Target, a HEPN domain-containing protein from Thermoproteota (possibly a single domain of it): MEYLKENAEYFEKKAREAFEEGVYNFTLFFAEQALQLYIKYILVKTIGDYPKTHSFSTLFQILAEIIDSAYEFYDKYSELFELLEDAYITVRYFGRKYSKTTAEKILRLIDEFKEVFDKWL

Starting binder, a nanobody numbered sequentially rather than by an antibody scheme: QVQLVESGGGSVQAGGSLRLSCAASGSTSSLYKMGWFRQAPGKEREGVAALLIEDDFAYYANSVKGRFTVSLDNAKNTVYLQMNSLKPEDTALYYCAAADKNRFGLLRREGYDYWGQGTQVTVSA

The two are predicted to dock like this:
Amino acid sequence: MEYLKENAEYFEKKAREAFEEGVYNFTLFFAEQALQLYIKYILVKTIGDYPKTHSFSTLFQILAEIIDSAYEFYDKYSELFELLEDAYITVRYFGRKYSKTTAEKILRLIDEFKEVFDKWL
Amino acid sequence: QVQLVESGGGSVQAGGSLRLSCAASGSTSSLYKMGWFRQAPGKEREGVAALLIEDDFAYYANSVKGRFTVSLDNAKNTVYLQMNSLKPEDTALYYCAAADKNRFGLLRREGYDYWGQGTQVTVSA
Repeated sequence: MEYLKENAEYFEKKAREAFEEGVYNFTLFFAEQALQLYIKYILVKTIGDYPKTHSFSTLFQILAEIIDSAYEFYDKYSELFELLEDAYITVRYFGRKYSKTTAEKILRLIDEFKEVFDKWL
Repeated sequence: QVQLVESGGGSVQAGGSLRLSCAASGSTSSLYKMGWFRQAPGKEREGVAALLIEDDFAYYANSVKGRFTVSLDNAKNTVYLQMNSLKPEDTALYYCAAADKNRFGLLRREGYDYWGQGTQVTVSA
């Protein structure tokens, strides 16, 4: 299932490009999809399946049965994950804008995720 | 409040099958997940299977994966555990559990709010 990882990497690249262009709403939009696909890639690799959901809390609840650090990671960043879930809808359909500072936090979230879950990526 | 009543336990020989049922009643519309646990004499209660209801996603302990299947009949508010290829080590008191809060712990007791009284499964060699 390497296409999940390849697509996650592509979406992460687009998030960073959108950030450099000052398009912070699309920074969040692409980052959400990147993180969704990174997590789903780990689940397919470890248990052979994943739920068709955009709920990060659901994805991390499953991940936490496999990877000890997953609960603490989600708990620490839960507000940002909730923001990403909202951005997936609000950017696409409602034109919501986000600050540069928010977009910076989201890109750092991707960095922290990849560091913590490196063994499974 | 939710009440859970298990049924379908019994005795079978190794290699046999049983289907457990767990009927839920009360405030069931808010249930987030349901699970099956088991406890053999002298051992800790362990998670066997869990079903995330809205996502229709099942997670299994490694010891039963491929042999047990959890499913839900929404119309009857009843979760089932189909147990195939039973082994003597599956002998235990089986408990149904449910949660109406989104807490972590699919196969952990701490993830569940409501518990049934259990139904006995005995698998002879």

The site was mostly helical, with a loop contributing target Asp49, Tyr50 and Pro51. The binder's CDR2 lay against this loop and target Ile47, Ile62 and Glu65, while CDR3 covered helical residues between target Ser57 and Tyr74. Binder Tyr32, Lys33 and Asn102 hydrogen-bonded to target Gln61, and framework Lys65 to the backbone of target Ile47. All structures, gains, losses and ties described here were computed, not measured.

## Variant 1: p.Phe57Val

The CDR2 mutation p.Phe57Val performed about as well as the starting design in silico. Phenylalanine had contacted target Asp49, Tyr50, Pro51 and Ile62, whereas valine reached Pro51 and Thr58. New contacts from binder Leu52 and Asp55 to target Thr58 may have offset the losses. The starting design remained the incumbent, the best so far.

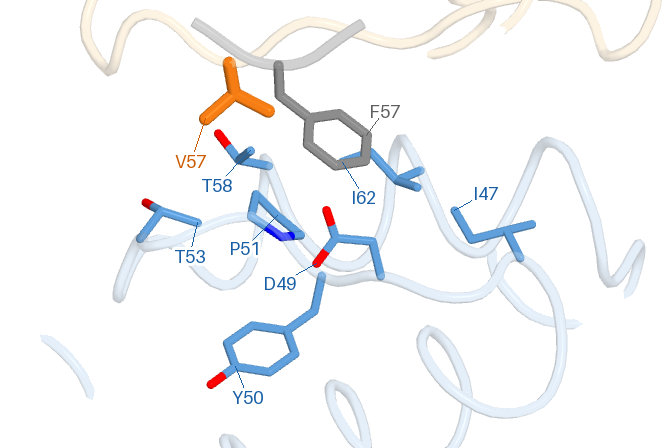
The p.Phe57Val site, with the old side chain gray, the new one orange, and target residues including Tyr50, Pro51 and Thr58 blue. In every panel, a dashed line is a polar contact in that particular model; only those that persist from model to model count as bonds in the text.

## Variant 2: p.Phe104Val

In CDR3, p.Phe104Val was expected to reduce affinity greatly. The ring had rested against target Phe60, Gln61, Ala64, Tyr71 and Tyr74, and valine kept only Tyr71. Although hydrophobic, it was probably too small to span this aromatic patch.

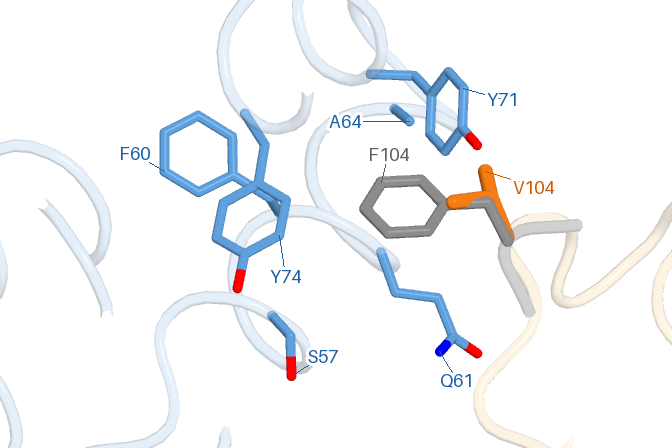
Mutation p.Phe104Val among target Phe60, Gln61, Ala64, Tyr71 and Tyr74.

## Variant 3: p.Leu52Phe and p.Asp55Ala

Together, p.Leu52Phe and p.Asp55Ala in CDR2 outperformed the incumbent in silico, and both were carried forward. Leucine had contacted target Ile62 alone, while phenylalanine also reached Thr58 and Gln61. Binder residue 55 only grazed the target in either form. The broader ring plausibly filled the interface better, but neither mutation was tested alone.

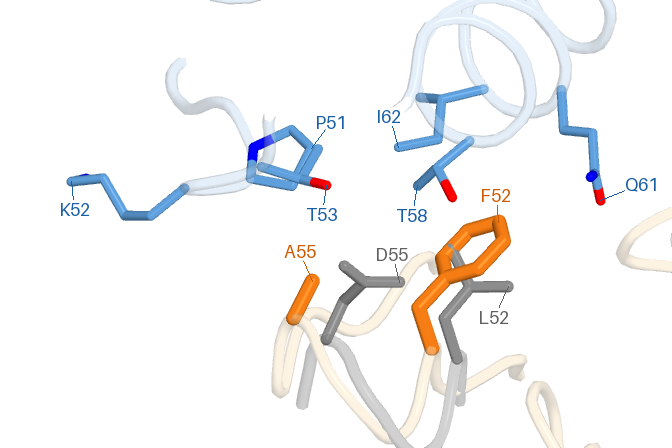
Mutations p.Leu52Phe and p.Asp55Ala beside target Pro51, Thr53, Thr58, Gln61 and Ile62.

## Variant 4: p.Phe57Val and p.Phe104Leu

Combining p.Phe57Val with p.Phe104Leu gave a variant far inferior to the new incumbent by the score. It lacked the rings that had covered the target's loop and aromatic patch, and could not be placed reliably. Since p.Phe57Val had been neutral earlier, suspicion fell mainly on binder Leu104.

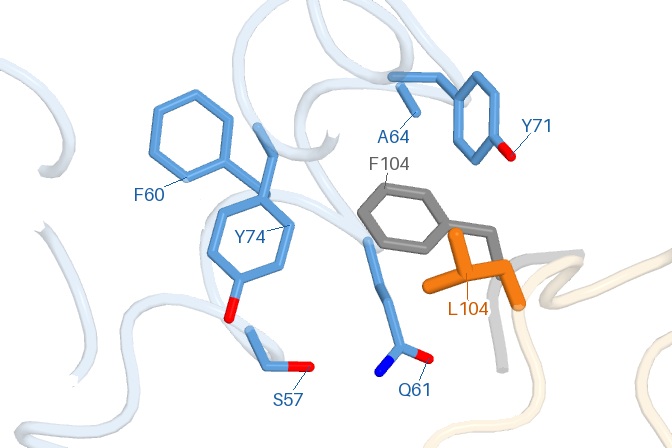
Mutation p.Phe104Leu, overlaid on the earlier pose, near target Phe60, Tyr71 and Tyr74.

## Variant 5: p.Phe104Asn

With p.Phe104Asn, the nanobody was expected to be a much weaker binder. Asparagine left the aromatic patch, contacting target Glu65 and hydrogen-bonding to Asp68. The binder shifted, and its Phe52 lost target Thr58 and Gln61. A small polar amide apparently could not anchor CDR3 as the ring had.

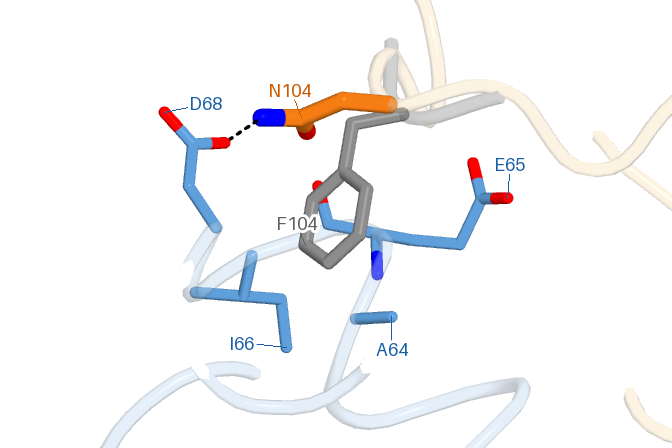
Mutation p.Phe104Asn near target Glu65 and Asp68, with the old binder overlaid on the new pose.

## Variant 6: p.Asn102Gly and p.Phe104Tyr

The CDR3 pair p.Asn102Gly and p.Phe104Tyr underperformed severely in silico. Glycine gave up asparagine's hydrogen bonds to target Ser57 and Gln61, and tyrosine met only target Ala64 and Glu65. A looser loop or a hydroxyl that was costly to bury could each have been responsible.

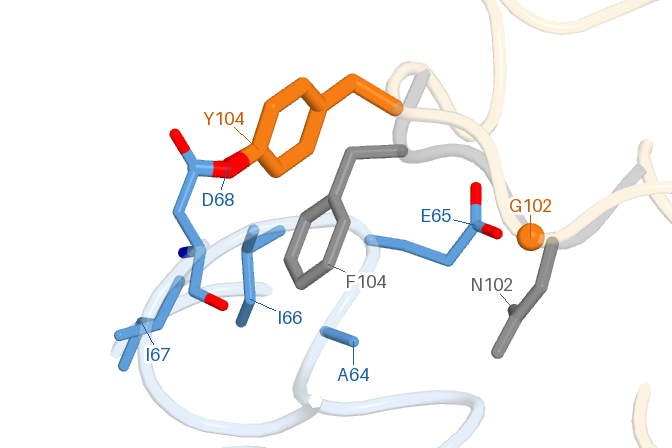
Mutations p.Asn102Gly and p.Phe104Tyr with target Ala64 and Glu65, the old binder superimposed on the new pose.

## Variant 7: p.Phe52Met and p.Tyr59Glu

Pairing p.Phe52Met with p.Tyr59Glu in CDR2 was expected to reduce affinity sharply. No dependable pose emerged, so the new contacts were unknown. Binder Tyr59 had lain against target Ile47 and Glu65, where glutamate might have both sacrificed packing and met a like charge, though its effect was not isolated.

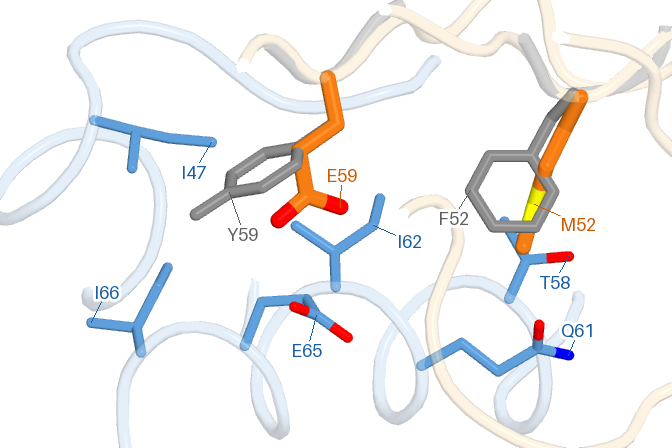
Mutations p.Phe52Met and p.Tyr59Glu, overlaid on the earlier pose, near target Ile47, Ile62 and Glu65.

## Variant 8: p.Arg103Lys and p.Phe104Arg

The variant carrying p.Arg103Lys and p.Phe104Arg was far inferior by the score. Binder residue 103 stayed peripheral, while Arg104 retained only target Ala64 and Tyr71 in a displaced pose. A flexible, charged side chain probably suited the largely nonpolar patch poorly.

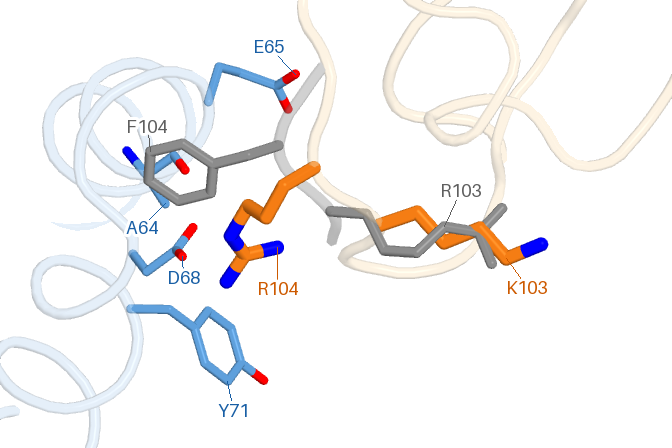
Mutations p.Arg103Lys and p.Phe104Arg near target Ala64, Glu65 and Tyr71, with the old binder overlaid on the new pose.

## Variant 9: p.Leu106Ile and p.Leu107Tyr

A much weaker binder was expected from p.Leu106Ile with p.Leu107Tyr in CDR3. Binder Leu106 had contacted target Gln61, Ile62 and Glu65, its backbone hydrogen-bonding to Glu65. Isoleucine held none of these, the pose moved, and binder Tyr107 settled against target Tyr71. Branching nearer the backbone may have spoiled the fit, or the tyrosine may have drawn the loop away.

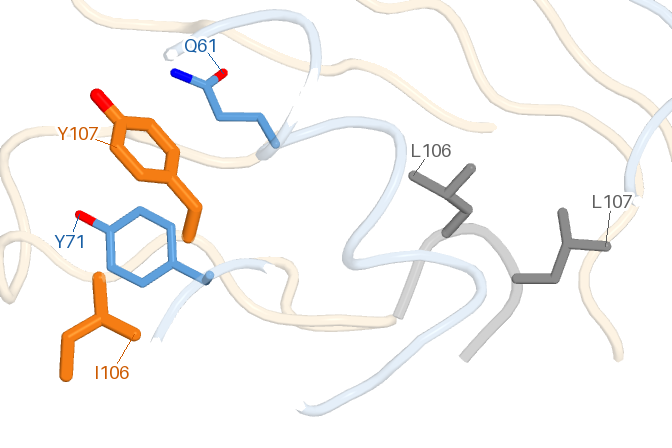
Mutations p.Leu106Ile and p.Leu107Tyr with target Gln61 and Tyr71, the old binder superimposed on the new pose.

## Variant 10: p.Arg108Lys

Mutation p.Arg108Lys was expected to leave affinity about unchanged and was not kept. Neither side chain engaged the target steadily from this CDR3 position, and the positive charge was preserved.

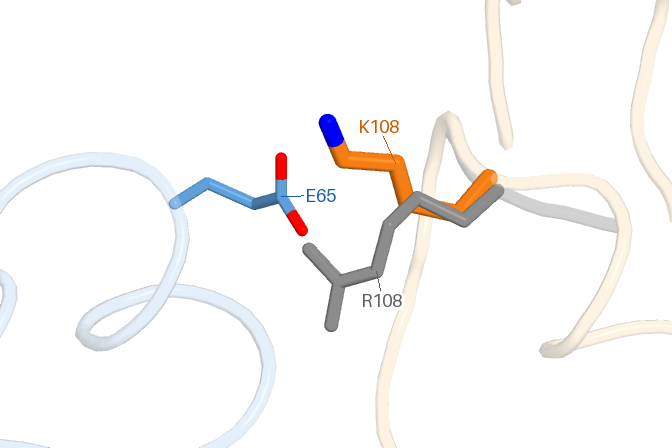
Mutation p.Arg108Lys shown with target Glu65.

## Variant 11: p.Tyr32Thr and p.Phe52Met

By the score, p.Tyr32Thr with p.Phe52Met roughly tied the incumbent, which stayed. In CDR1, threonine lost tyrosine's hydrogen bond to target Gln61, while methionine preserved the ring's contacts with target Thr58, Gln61 and Ile62. A long nonpolar chain thus seemed adequate at binder position 52, pointing to p.Tyr59Glu as the likelier problem in variant 7.

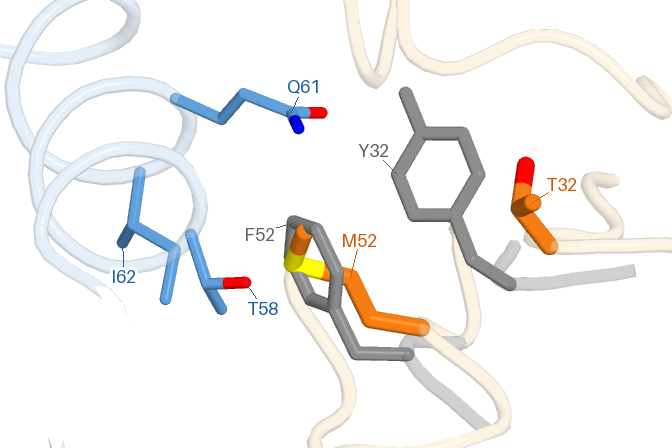
Mutations p.Tyr32Thr and p.Phe52Met beside target Thr58, Gln61 and Ile62.

## Variant 12: p.Asn102Pro and p.Leu107Ser

The combination of p.Asn102Pro and p.Leu107Ser underperformed by a wide margin in silico. Proline touched target Gln61 but lacked the hydrogen bonds to it and to Ser57, and binder residue 107 remained marginal. The pose changed, separating binder Phe104 from target Ala64. Loss of the amide was a plausible cause, as in variant 6, although both variants carried a second mutation.

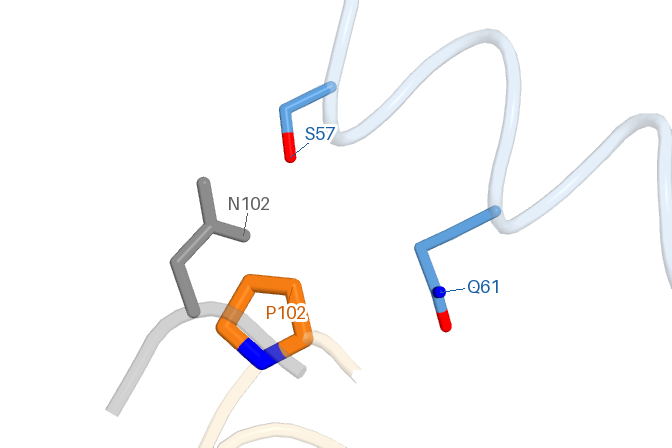
Mutation p.Asn102Pro beside target Ser57 and Gln61.

## Variant 13: p.Tyr32Asn and p.Tyr59Asp

Introducing p.Tyr32Asn and p.Tyr59Asp was expected to reduce affinity greatly. The complex could not be modelled with confidence. Because binder Tyr32 had already been replaced without evident cost, the likelier cause was exchanging the Tyr59 ring for a short acid beside target Ile47 and Glu65.

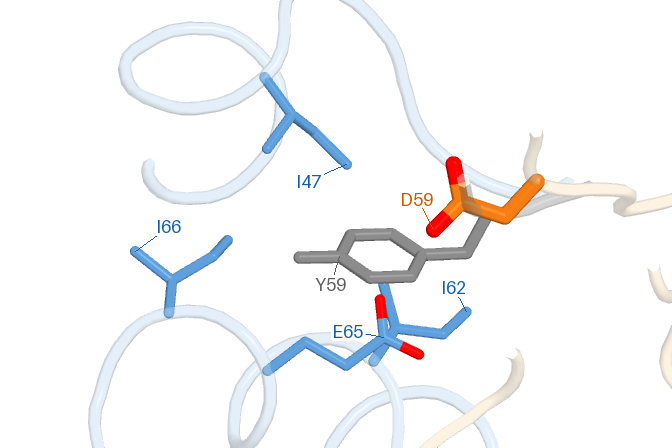
Mutation p.Tyr59Asp near target Ile47, Ile62, Glu65 and Ile66.

## Variant 14: p.Phe52Arg and p.Tyr59Arg

The double mutation p.Phe52Arg and p.Tyr59Arg was far inferior by the score. Charges replaced the rings that had covered target Ile62 and Ile47, and no trustworthy pose resulted. Variants with either charge at binder position 59 had now fared badly, suggesting that lost hydrophobic packing mattered more than repulsion alone.

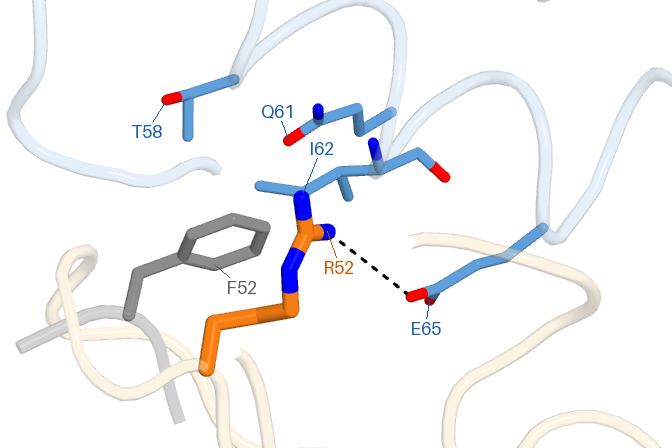
Mutation p.Phe52Arg near target Thr58, Gln61, Ile62 and Glu65.

## Variant 15: p.Asp100Ser

In silico, p.Asp100Ser was about level with the incumbent and was not adopted. This CDR3 position made no lasting target contact before or after, so its charge seemed to matter little.

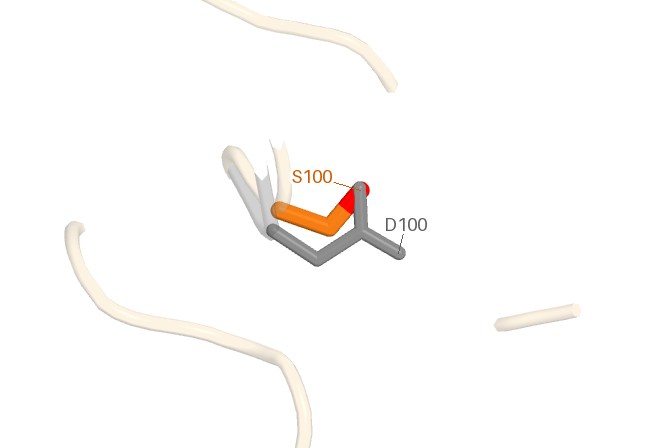
Mutation p.Asp100Ser, with no target residue near enough to draw.

## Variant 16: p.Lys33Leu

The CDR1 variant p.Lys33Leu was expected to bind about as strongly as the incumbent, which was retained. Leucine lost lysine's hydrogen bond to target Gln61 and formed no steady replacement, suggesting that this bond contributed little.

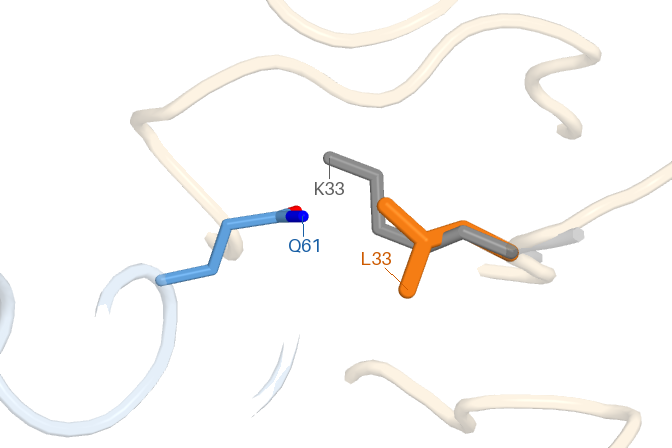
Mutation p.Lys33Leu beside target Gln61.

## Variant 17: p.Lys33Arg

Mutation p.Lys33Arg was expected to enhance affinity and was carried forward. Like lysine, arginine hydrogen-bonded to target Gln61, and the bond from binder Lys65 to the backbone of target Ile47, seen at the start, reappeared. The guanidinium group may have offered better geometry, but such similar contacts did not fully explain the gain.

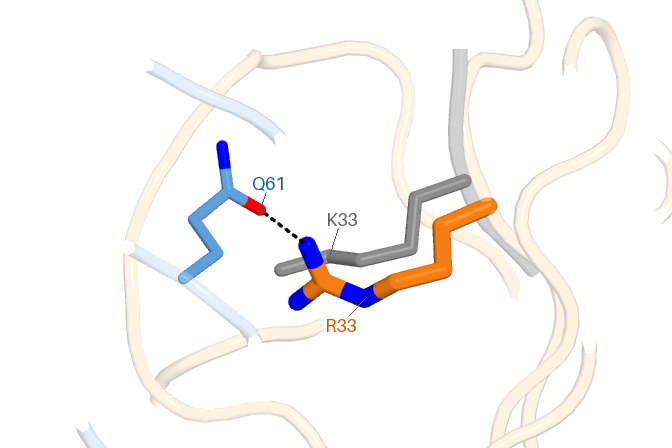
Mutation p.Lys33Arg beside target Gln61.

## What the predictions favored

Variant 17 was the best overall, combining p.Lys33Arg, p.Leu52Phe and p.Asp55Ala. It far outperformed the starting design in silico, and its interface was predicted with confidence.

Final sequence: QVQLVESGGGSVQAGGSLRLSCAASGSTSSLYRMGWFRQAPGKEREGVAALFIEADFAYYANSVKGRFTVSLDNAKNTVYLQMNSLKPEDTALYYCAAADKNRFGLLRREGYDYWGQGTQVTVSA

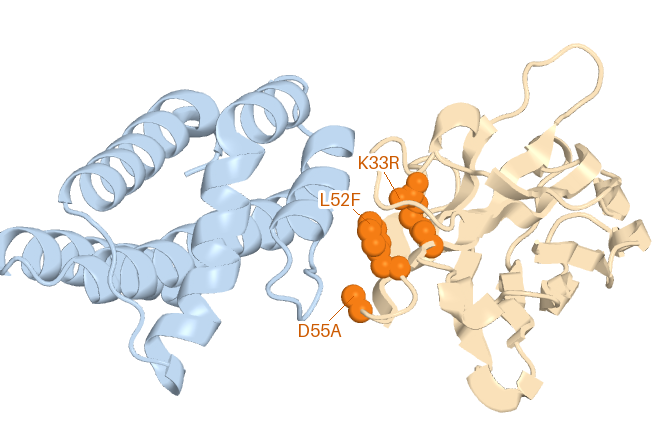
The final complex, with the target pale blue, the binder pale orange, and the side chains from p.Lys33Arg, p.Leu52Phe and p.Asp55Ala as orange spheres.

Above all, the predictions favored binder Phe104 on the patch around target Phe60, Tyr71 and Tyr74, since every variant replacing it fared far worse. They also favored phenylalanine or methionine at binder position 52, spanning target Thr58, Gln61 and Ile62, and arginine at position 33, bonded to target Gln61. On the less direct evidence of paired mutations, they favored keeping the binder's aromatic Tyr59, hydrogen-bonding Asn102 and closely fitted Leu106.

Binder positions 32, 57, 100 and 108 each tolerated a substitution. The changes to avoid, by these predictions, were shrinking the ring at binder position 104 or making it polar, placing charges at positions 52, 59 or 104, and disturbing CDR3's hydrogen bonds to target Ser57, Gln61 and Glu65.